Student: An arginine sits on a strand at this site, two places from a glutamate. What protein does it belong to?

Tutor: A UspA domain-containing protein from Nocardia. Our binder is a nanobody, numbered sequentially along its chain. The structures and binding effects we discuss are a model's presumably reasonable guesses, not measurements.

Student: The target sequence is: MGYQRIVVGTNGSESAQIAVAVAGELAAALDLDVTALSVWKEGGRKAGTDPAWADELTAAAAEILTAAGATRIHRSELPGTPGTVLLEVAASEPGTLLIIGGGSLGSSKARLLGSTANHVSHHSESDVVFTHKIPKRWTTVGLTTDGSDSSITAVRRGYDVAAALGARPFLVTAAKTDDAGAVTLAEVEGRADVADPDLFGHDVLTGVPAAEAICNAAWKYDLVVIGNRGMSGPARLLGSVANKVTHDIDTNLLLVNTTHP

The starting nanobody is: QVQLVESGGGSVQPGESLRLSCQASGRISNLVSMAWYRQAPGKQRELVARITRNGFIKYGDSAWGRFTISRDNTRNTVYLQMTSLNVEDTAVYYCNGLSINSSRTVEIIEYWGRGTQVTVSS

Predicted starting complex, target first:
């Protein structure tokens, strides 16, 4: 079955406001409860990390969530380290979709200020959306696959999200040649077991390594979906392609945990 | 209670512009967003645009590129600037407001104006 609830993290930044707006639109599309979560640091009395600060942030998030279409909205303010608390809250209920801002803007290092997002990408047992923009309309969703069983799990979950958003799903693969890619996508389409496989577009990417190819194609898609491949067993090792895409992609990214049902 | 009063509707020729206004009054301290919806004859009511008091804007599909929503927080008024009007824009335009009671489980209260007619005909 699908997701049961959304949790969105907010620290008041512009990146977090994008995450909150996307979370509201996903909550509306998927008909889910959404919790706005702000994490404040205990003993951090210096400049804006106390319960009152967190309360103001989740109040502001609730306004955005309602405007984006969410109808069942909850606020939560917890002490701790943002990445750790986000992971613990997301793991506390099965079927949680975690949503956070994908990275910082403006300075010379796009991912340096995104330490929370990096920590979450490496450790989350829940599926995670890393947000980068608020689409005017959800038109296209890119479902990346290498033909493996784990990537087909990500395709299925991404298909359900695309359908809820009214967006067209595209199967996306990186291959050495157009012909090899087309074979891969035809096989995935036959194995995806989705409600309407005739809706799939196909996008075969060639000429560069897979992560670069996917990031170069990001402008085509309002959301890109990728499996976290390699995060099996007790070691939570994010696959190298998924890791690079998470750091570099310039569109919304759904990272699917393919080691859990 | 929140009361919403629309103004600025009327009849125009295709290609012309029109500006709608909606003023909110009453218990507006918790009014967090205002919007325009429209309903053409025989069609469902649809979102045109929504704006929060902090400036977040959501446009509906029909408004893309031609309509601009704006808000004057000191006057509790929201505006819809409509340009390049065509006959498909003929509808009753409704002002909408959302108030929230911001507890741990957020309660949402929705308010509607009576509507203002916009007619585009040659």
């Amino acid at each position: 079955m699908g997701y049961q609830r959304i949790v969105v993290g907010t620290n008041g930044s512009e990146s977090a406001q994008i995450a909150v707006a996307v979370a509201g639109e996903l909550a509306a599309a998927l008909d889910l409860d959404v919790t706005a979560l702000s994490v404040w640091k205990e003993g951090g009395r210096k400049a804006g990390t106390d319960p009152a600060w967190a309360d103001e942030l989740t109040a502001a998030a609730a306004e955005i969530l309602t405007a984006a279409g969410a109808t069942r909205i909850h606020r939560s303010e917890l002490p701790g380290t943002p990445g750790t608390v986000l992971l613990e809250v997301a793991a506390s209920e099965p079927g949680t979709l975690l949503i956070i801002g994908g990275g910082s803007l403006g300075s010379s290092k796009a991912r340096l200020l995104g330490s929370t997002a990096n920590h979450v990408s490496h450790h989350s047992e829940s599926d995670v959306v890393f947000t980068h923009k608020i689409p005017k309309r959800w038109t296209t969703v890119g479902l990346t696959t290498d033909g493996s069983d784990s990537s087909i799990t990500a395709v299925r979950r991404g298909y359900d999200v695309a359908a809820a958003l009214g967006a067209r799903p595209f199967l996306v693969t990186a291959a050495k040649t157009d012909d090899a890619g087309a074979v891969t996508l035809a096989e995935v389409e036959g194995r995806a077991d989705v409600a309407d496989p005739d809706l799939f577009g196909h996008d075969v990417l060639t000429g560069v390594p897979a992560a670069e190819a996917i990031c170069n194609a990001a402008w085509k898609y309002d959301l890109v979906v990728i499996g976290n491949r390699g995060m099996s067993g007790p070691a939570r090792l994010l696959g190298s392609v998924a890791n690079k895409v998470t750091h570099d992609i310039d569109t919304n990214l759904l990272l699917v945990n393919t080691t859990h049902p | 209670q929140v009361q919403l009063v629309e103004s600025g509707g009327g009849s125009v020729q295709p290609g012309e512009s029109l500006r709608l206004s909606c003023q909110a009054s009453g218990r507006i301290s918790n009014l967090v967003s205002m919007a325009w919806y429209r309903q053409a004859p025989g069609k469902q009511r649809e979102l045109v645009a929504r704006i929060t008091r902090n400036g977040f804007i959501k446009y509906g599909d029909s408004a893309w590129g031609r309509f601009t929503i704006s808000r004057d927080n000191t006057r509790n008024t929201v505006y819809l600037q409509m340009t390049s009007l065509n006959v498909e824009d003929t509808a009753v335009y409704y002002c909408n407001g959302l108030s929230i009671n911001s507890s741990r489980t957020v309660e949402i209260i929705e308010y509607w104006g009576r509507g203002t007619q916009v007619t585009v005909s040659s």

How do they meet?

Tutor: The binder's CDR3 pairs backbone to backbone with the target strand carrying Ile73 and that arginine, Arg75. All three CDRs touch the target helix bearing Glu63, Thr66 and Ala67, and framework Trp64 rests against target Lys136. Each round makes substitutions in the template, the best nanobody so far, and is judged against it.

Student: What comes of lysine 58 to serine, serine 102 to glycine, serine 103 to glycine and valine 106 to isoleucine?

Tutor: Predicted binding is far weaker, with no reliable placement of the binder. In the template, Ser102 hydrogen-bonds to target Arg75 through backbone, and Val106 sits against target Ile73 and Arg75, while Lys58 and Ser103 make only light contact. Adjacent glycines may loosen the loop, or isoleucine may crowd the strand, but neither is tested alone.

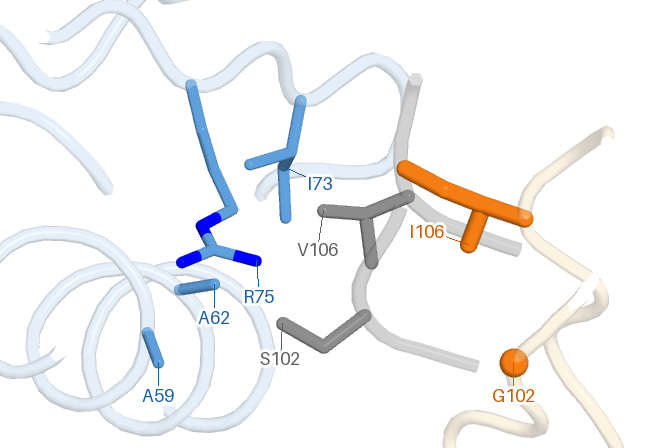
Valine 106 to isoleucine and serine 102 to glycine are overlaid on the template pose near target Ile73 and Arg75, with old side chains gray, new ones orange and target residues blue. Dashes in these pictures mark polar contacts in a single prediction; the text follows the consensus of the predictions, so the two can differ.

Student: And arginine 50 to leucine, leucine 98 to arginine, serine 103 to isoleucine and arginine 104 to threonine?

Tutor: That ranks far worse, and the docking becomes uncertain. The binder's Arg50 and Leu98 lie against target Ala67 and Thr66 respectively, and its Arg104 forms a salt bridge with target Glu77. Threonine cannot supply that charge, though any of the substitutions could share the blame.

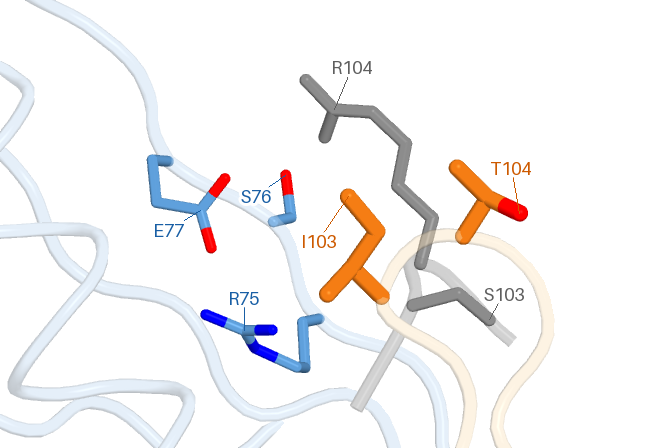
Arginine 104 to threonine and serine 103 to isoleucine are overlaid on the template pose beside target Arg75, Ser76 and Glu77.

Student: How about serine 33 to alanine, phenylalanine 56 to valine, isoleucine 100 to proline and serine 103 to glycine?

Tutor: Predicted affinity rises, and this becomes the template. Ala33 meets target Ala67, where serine had no lasting contact. Position 56 trades target Ala21 and Ala67 for Ile134, and position 100 shifts from target Ala62 and Glu63 to Glu63 and Thr66. Gly103, like the serine, only grazes target Arg75. The binder's Val32 and Thr52 also gain helix contacts as Arg50 loses its own. Compact nonpolar groups plausibly fit this helix more closely, but the credit belongs to the whole set.

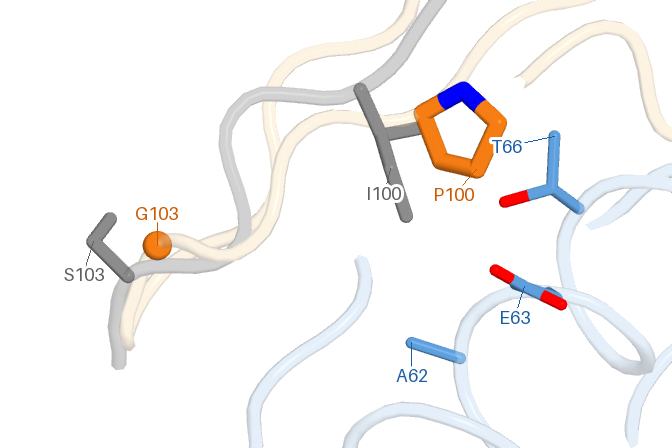
Isoleucine 100 to proline and serine 103 to glycine are shown with target Ala62, Glu63 and Thr66.

Student: Next, glycine 103 to glutamate with threonine 105 to isoleucine?

Tutor: Computed binding goes down sharply, leaving no trustworthy pose. The binder's Thr105 hydrogen-bonds to target His74, which an isoleucine side chain cannot do. Glutamate might seem a good partner for target Arg75, but it also restricts a backbone that glycine leaves free.

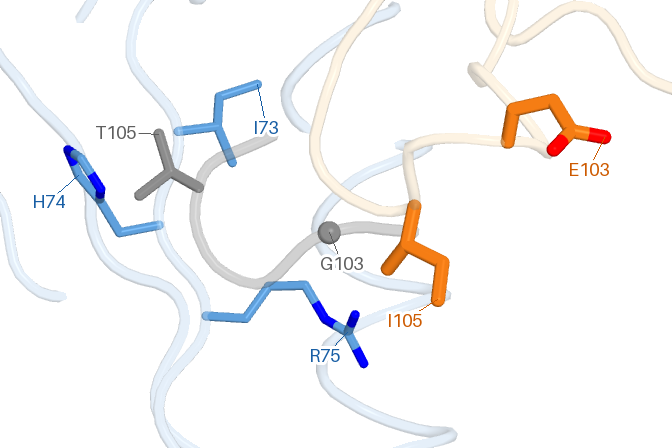
Threonine 105 to isoleucine and glycine 103 to glutamate are overlaid on the template pose near target Ile73, His74 and Arg75.

Student: What does valine 106 to glycine do alone?

Tutor: It is far inferior by the score, and the binder finds no settled position. Val106 pairs its backbone with target Ile73 and lays its side chain against Ile73 and Arg75. Glycine keeps the backbone groups but loses the nonpolar contact and valine's preference for strands, both of which probably support the pairing.

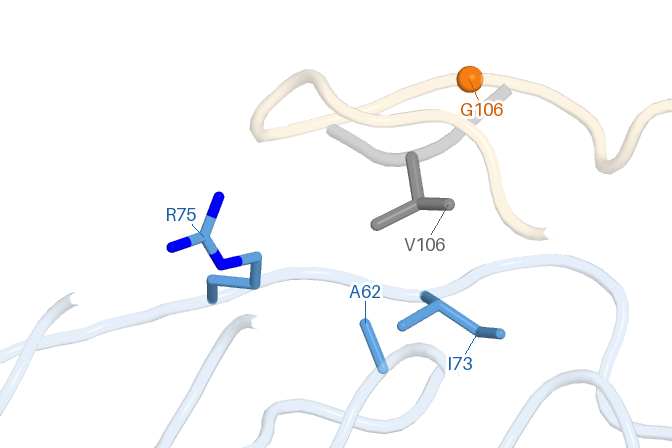
Valine 106 to glycine is overlaid on the template pose among target Ala62, Ile73 and Arg75.

Student: Then glycine 103 to asparagine and arginine 104 to histidine?

Tutor: Predicted binding is much weaker, with no dependable complex. The binder's Arg104 hydrogen-bonds to the backbone of target Arg75 and forms a salt bridge with Glu77. Histidine is shorter and mostly neutral, so it is unlikely to keep that bridge, although losing Gly103 may matter too.

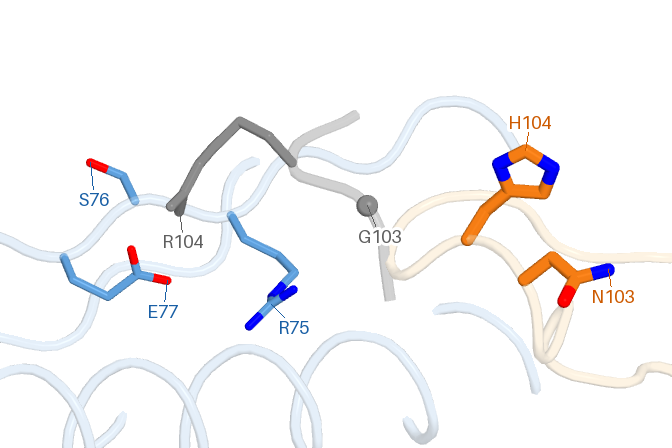
Arginine 104 to histidine and glycine 103 to asparagine are overlaid on the template pose by target Arg75, Ser76 and Glu77.

Student: What about isoleucine 57 to valine, lysine 58 to methionine, tyrosine 59 to isoleucine and isoleucine 108 to asparagine?

Tutor: The design ranks much worse and cannot be placed with confidence. In this template, Lys58 has a salt bridge with target Glu25 and a hydrogen bond to the backbone of Pro135, and methionine can replace neither. The binder's Tyr59 pairs backbones with target Lys136, which Ile57 just brushes. Asparagine also puts a polar group where Ile108 lies against target Thr66 and Thr71. Several losses may add up.

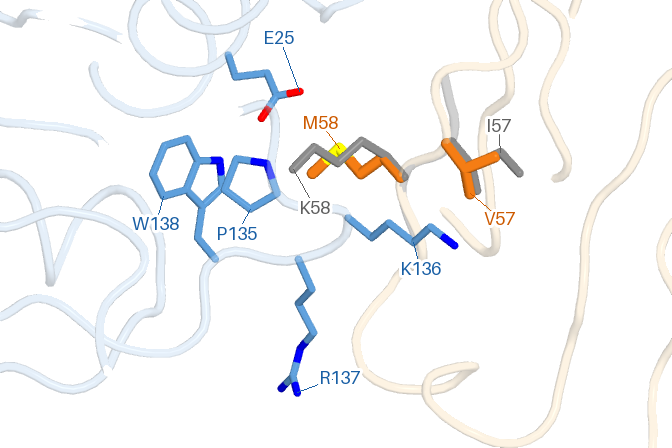
Lysine 58 to methionine and isoleucine 57 to valine are overlaid on the template pose near target Glu25, Pro135, Lys136 and Arg137.

Student: And threonine 52 to isoleucine, isoleucine 57 to threonine, leucine 98 to isoleucine and serine 102 to aspartate?

Tutor: Predicted affinity falls steeply, and the pose is unreliable. The binder's Thr52 touches target Ala67 and its Leu98 touches Thr66, so extra bulk or altered branching could spoil the fit on the helix. Aspartate might also disturb the loop where Ser102 hydrogen-bonds to target Arg75.

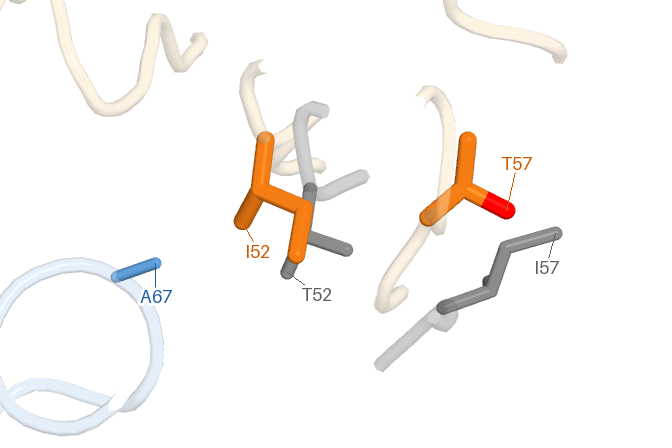
Threonine 52 to isoleucine and isoleucine 57 to threonine are shown with target Ala67.

Student: Now tyrosine 59 to histidine with glycine 103 to leucine?

Tutor: Computed binding drops a long way, with no convincing arrangement. The binder's Tyr59 bonds to target Lys136 through backbone, which histidine could also do, and Gly103 hardly contacts the target. The contacts don't explain this one, though an altered loop shape might.

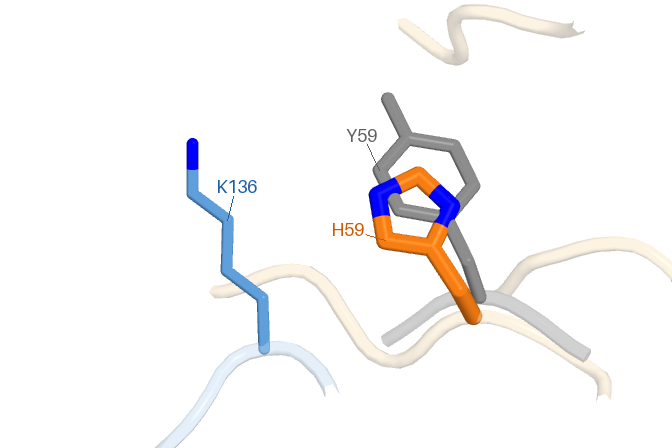
Tyrosine 59 to histidine is overlaid on the template pose beside target Lys136.

Student: What follows from asparagine 101 to serine and isoleucine 108 to valine?

Tutor: The pair is superior by the score and is carried forward. Neither residue at 101 keeps a target contact, and Val108 holds isoleucine's contacts with target Thr66 and Thr71. The backbone hydrogen bond to target Arg75 passes from the binder's Ser102 to Gly103, while Thr105 loses its hold on target His74. CDR3 seems to resettle, but the reason for the gain is unclear.

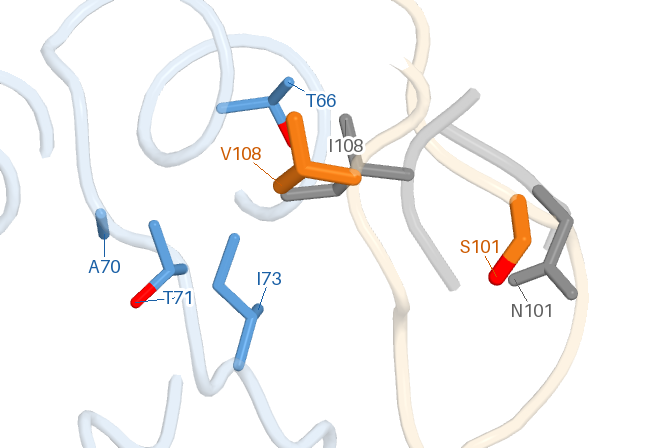
Isoleucine 108 to valine and asparagine 101 to serine are shown with target Thr66, Ala70, Thr71 and Ile73.

Student: And threonine 105 to asparagine?

Tutor: Predicted binding is about the same, so the template keeps threonine. Thr105 by now only skims target Ile73 and His74. Asparagine restores a hydrogen bond to His74, and the binder's Arg104 gains contact with target Arg75. The new bond may merely replace one to water.

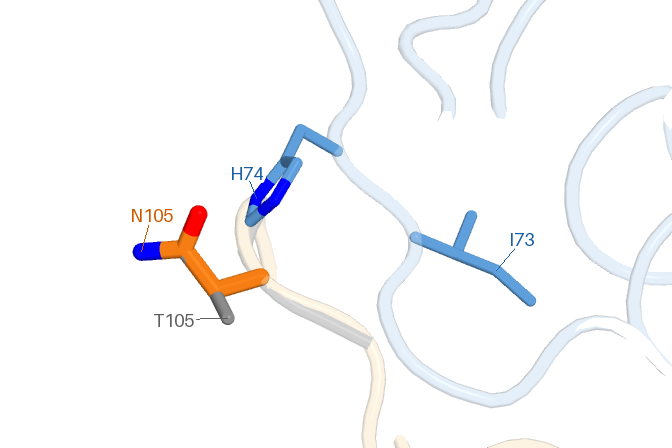
Threonine 105 to asparagine is shown beside target Ile73 and His74.

Student: How does arginine 50 to asparagine fare?

Tutor: It ranks far worse, without a credible pose. The binder's Arg50 has only glancing contact with target Ala67, Ala68 and Gly69, too little to explain the result. It may support the binder's own shape or supply useful charge near the helix end.

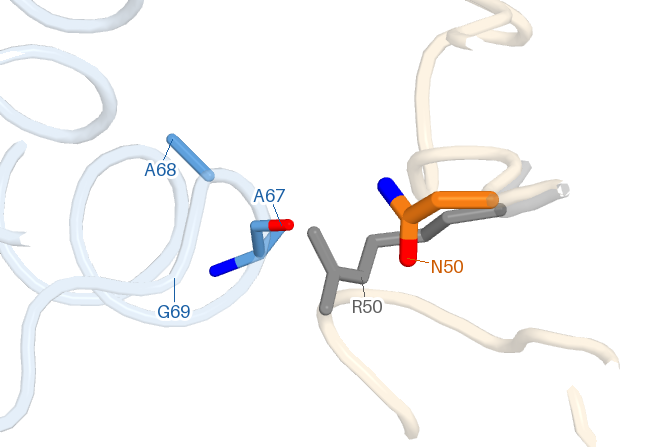
Arginine 50 to asparagine is overlaid on the template pose near target Ala67, Ala68 and Gly69.

Student: What of arginine 50 to lysine, tyrosine 59 to glycine, serine 99 to arginine and arginine 104 to phenylalanine?

Tutor: Predicted affinity falls heavily, and the placement is again doubtful. Phenylalanine cannot keep the salt bridge with target Glu77, glycine removes the ring lying against target Lys136, and arginine adds bulk where Ser99 grazes target Thr66. Lysine preserves the charge at 50, but in this company we cannot tell whether that suffices.

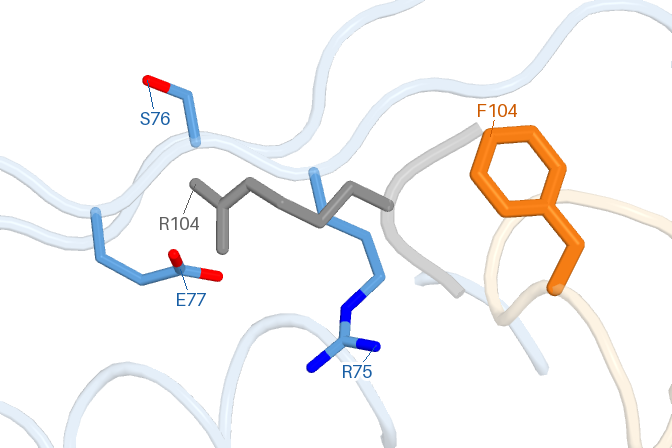
Arginine 104 to phenylalanine is overlaid on the template pose beside target Arg75, Ser76 and Glu77.

Student: And threonine 52 to alanine?

Tutor: Computed binding goes up, making this the new template. The binder's Thr52 presses against target Ala67, whereas alanine touches it only lightly. Less contact helps here, perhaps by relieving crowding or removing a poorly satisfied hydroxyl. That fits the earlier setback with isoleucine, although it came with other substitutions.

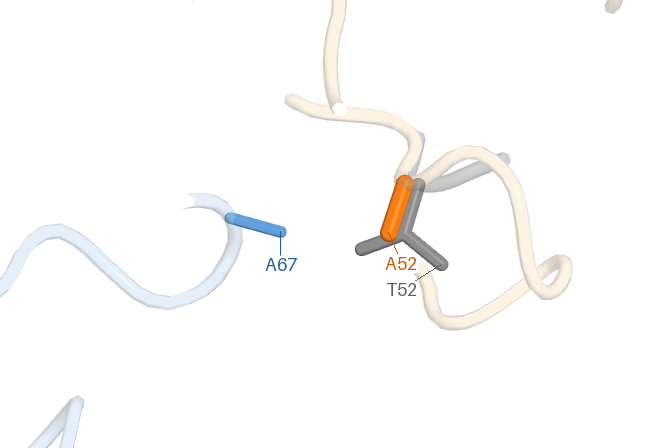
Threonine 52 to alanine is shown next to target Ala67.

Student: What happens with arginine 53 to proline and serine 99 to glycine?

Tutor: Predicted binding is far weaker, and no clear pose emerges. Proline removes the binder's salt bridge with target Glu63 and constrains the CDR2 backbone. Ser99 scarcely meets target Thr66, so position 53 is the likelier cause, though it is not isolated.

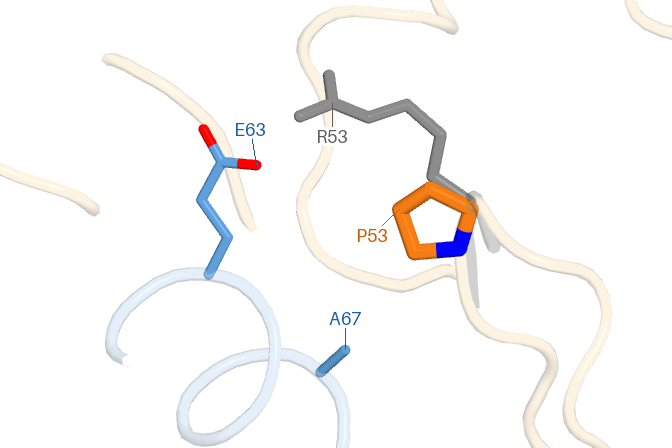
Arginine 53 to proline is overlaid on the template pose near target Glu63 and Ala67.

Student: Then isoleucine 57 to threonine and proline 100 to isoleucine?

Tutor: That is inferior by the score. Ile100 adds target Ala62 to proline's contacts with Glu63 and Thr66, while Thr57 loses a faint touch on target Pro135 and Lys136. The binder's Arg50 and Ser102 gain hydrogen bonds, but Val32 leaves target Ala67, Val56 leaves Ile134, and Tyr59 loses its backbone pairing with Lys136. The binder appears to shift at the expense of its grip on that target loop.

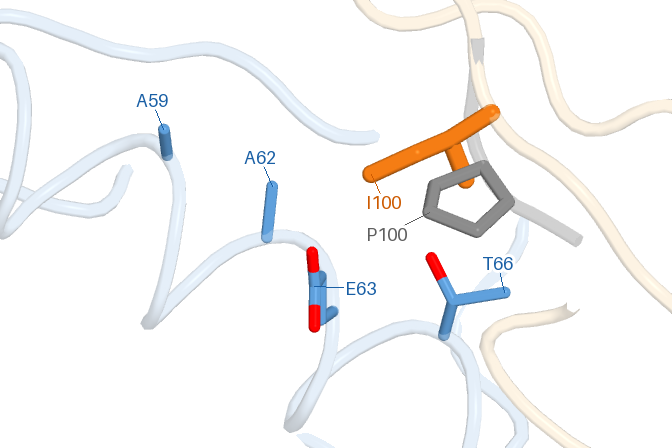
Proline 100 to isoleucine is shown with target Ala62, Glu63 and Thr66.

Student: And valine 56 to alanine, isoleucine 57 to leucine, tyrosine 59 to tryptophan and arginine 104 to tyrosine?

Tutor: Predicted affinity falls, so the template stands. Ala56 no longer reaches target Ile134, and Leu57 and Trp59 only brush Lys136, with the backbone pairing gone. Tyr104 keeps its pairing with target Arg75 and avoids placing a like charge beside it, but turns salt bridges with target Asp55 and Glu77 into hydrogen bonds. Losses at either patch could account for the decline.

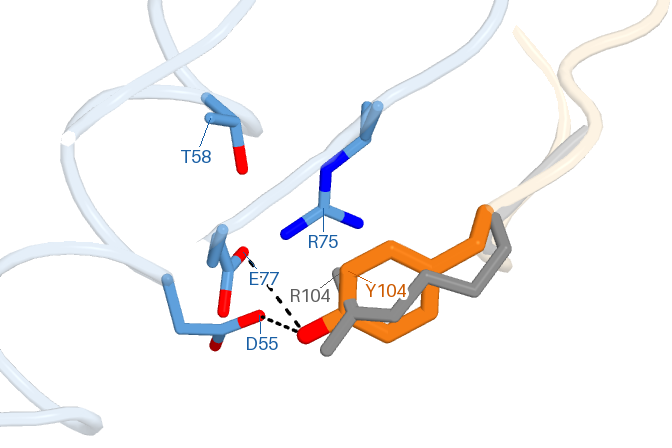
Arginine 104 to tyrosine is shown among target Asp55, Thr58, Arg75 and Glu77.

Student: Which design comes out best overall?

Tutor: The template from the threonine 52 to alanine round, which ranks far better than the start and has a confidently predicted interface. It carries Ala33, Ala52, Val56, Pro100, Ser101, Gly103 and Val108.

Its sequence is: QVQLVESGGGSVQPGESLRLSCQASGRISNLVAMAWYRQAPGKQRELVARIARNGVIKYGDSAWGRFTISRDNTRNTVYLQMTSLNVEDTAVYYCNGLSPSSGRTVEVIEYWGRGTQVTVSS

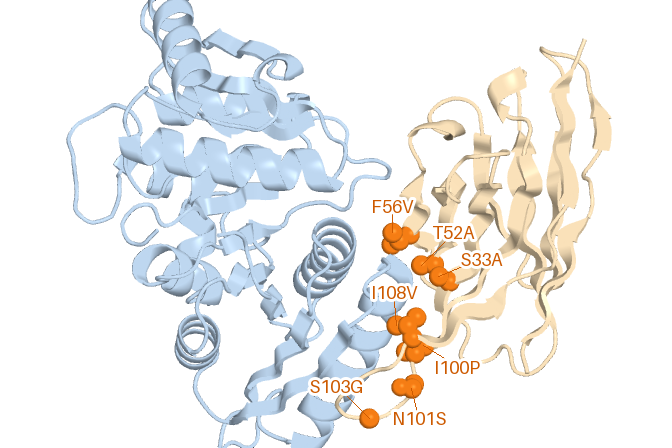
The final complex is shown with the target pale blue, the binder pale orange and side chains that differ from the start as orange spheres.

Student: So what does this target want from a binder?

Tutor: Along the target strand from Ile73 to Arg75, the predictions favor backbone pairing by CDR3, with a branched, nonpolar Val106, a flexible Gly103, and Arg104 reaching target Asp55 and Glu77. Against the helix and neighboring Thr71, they favor modest nonpolar side chains: the binder's Val32, Ala33, Ala52, Leu98, Pro100 and Val108. At the target loop from Ile134 to Arg137, they favor nonpolar contact from Val56, Tyr59 and Trp64, with Tyr59's backbone pairing intact. Salt bridges complete the modelled interface, from Arg53 to target Glu63, Lys58 to target Glu25, and Asp61 to target Arg137.

The clearest things to avoid are stripping the side chain from Val106 and shortening Arg50 to asparagine. Combined substitutions also caution against neutralizing the binder's charged anchors or adding bulk at 52 and 103. Extra contact alone is no guarantee of stronger predicted binding.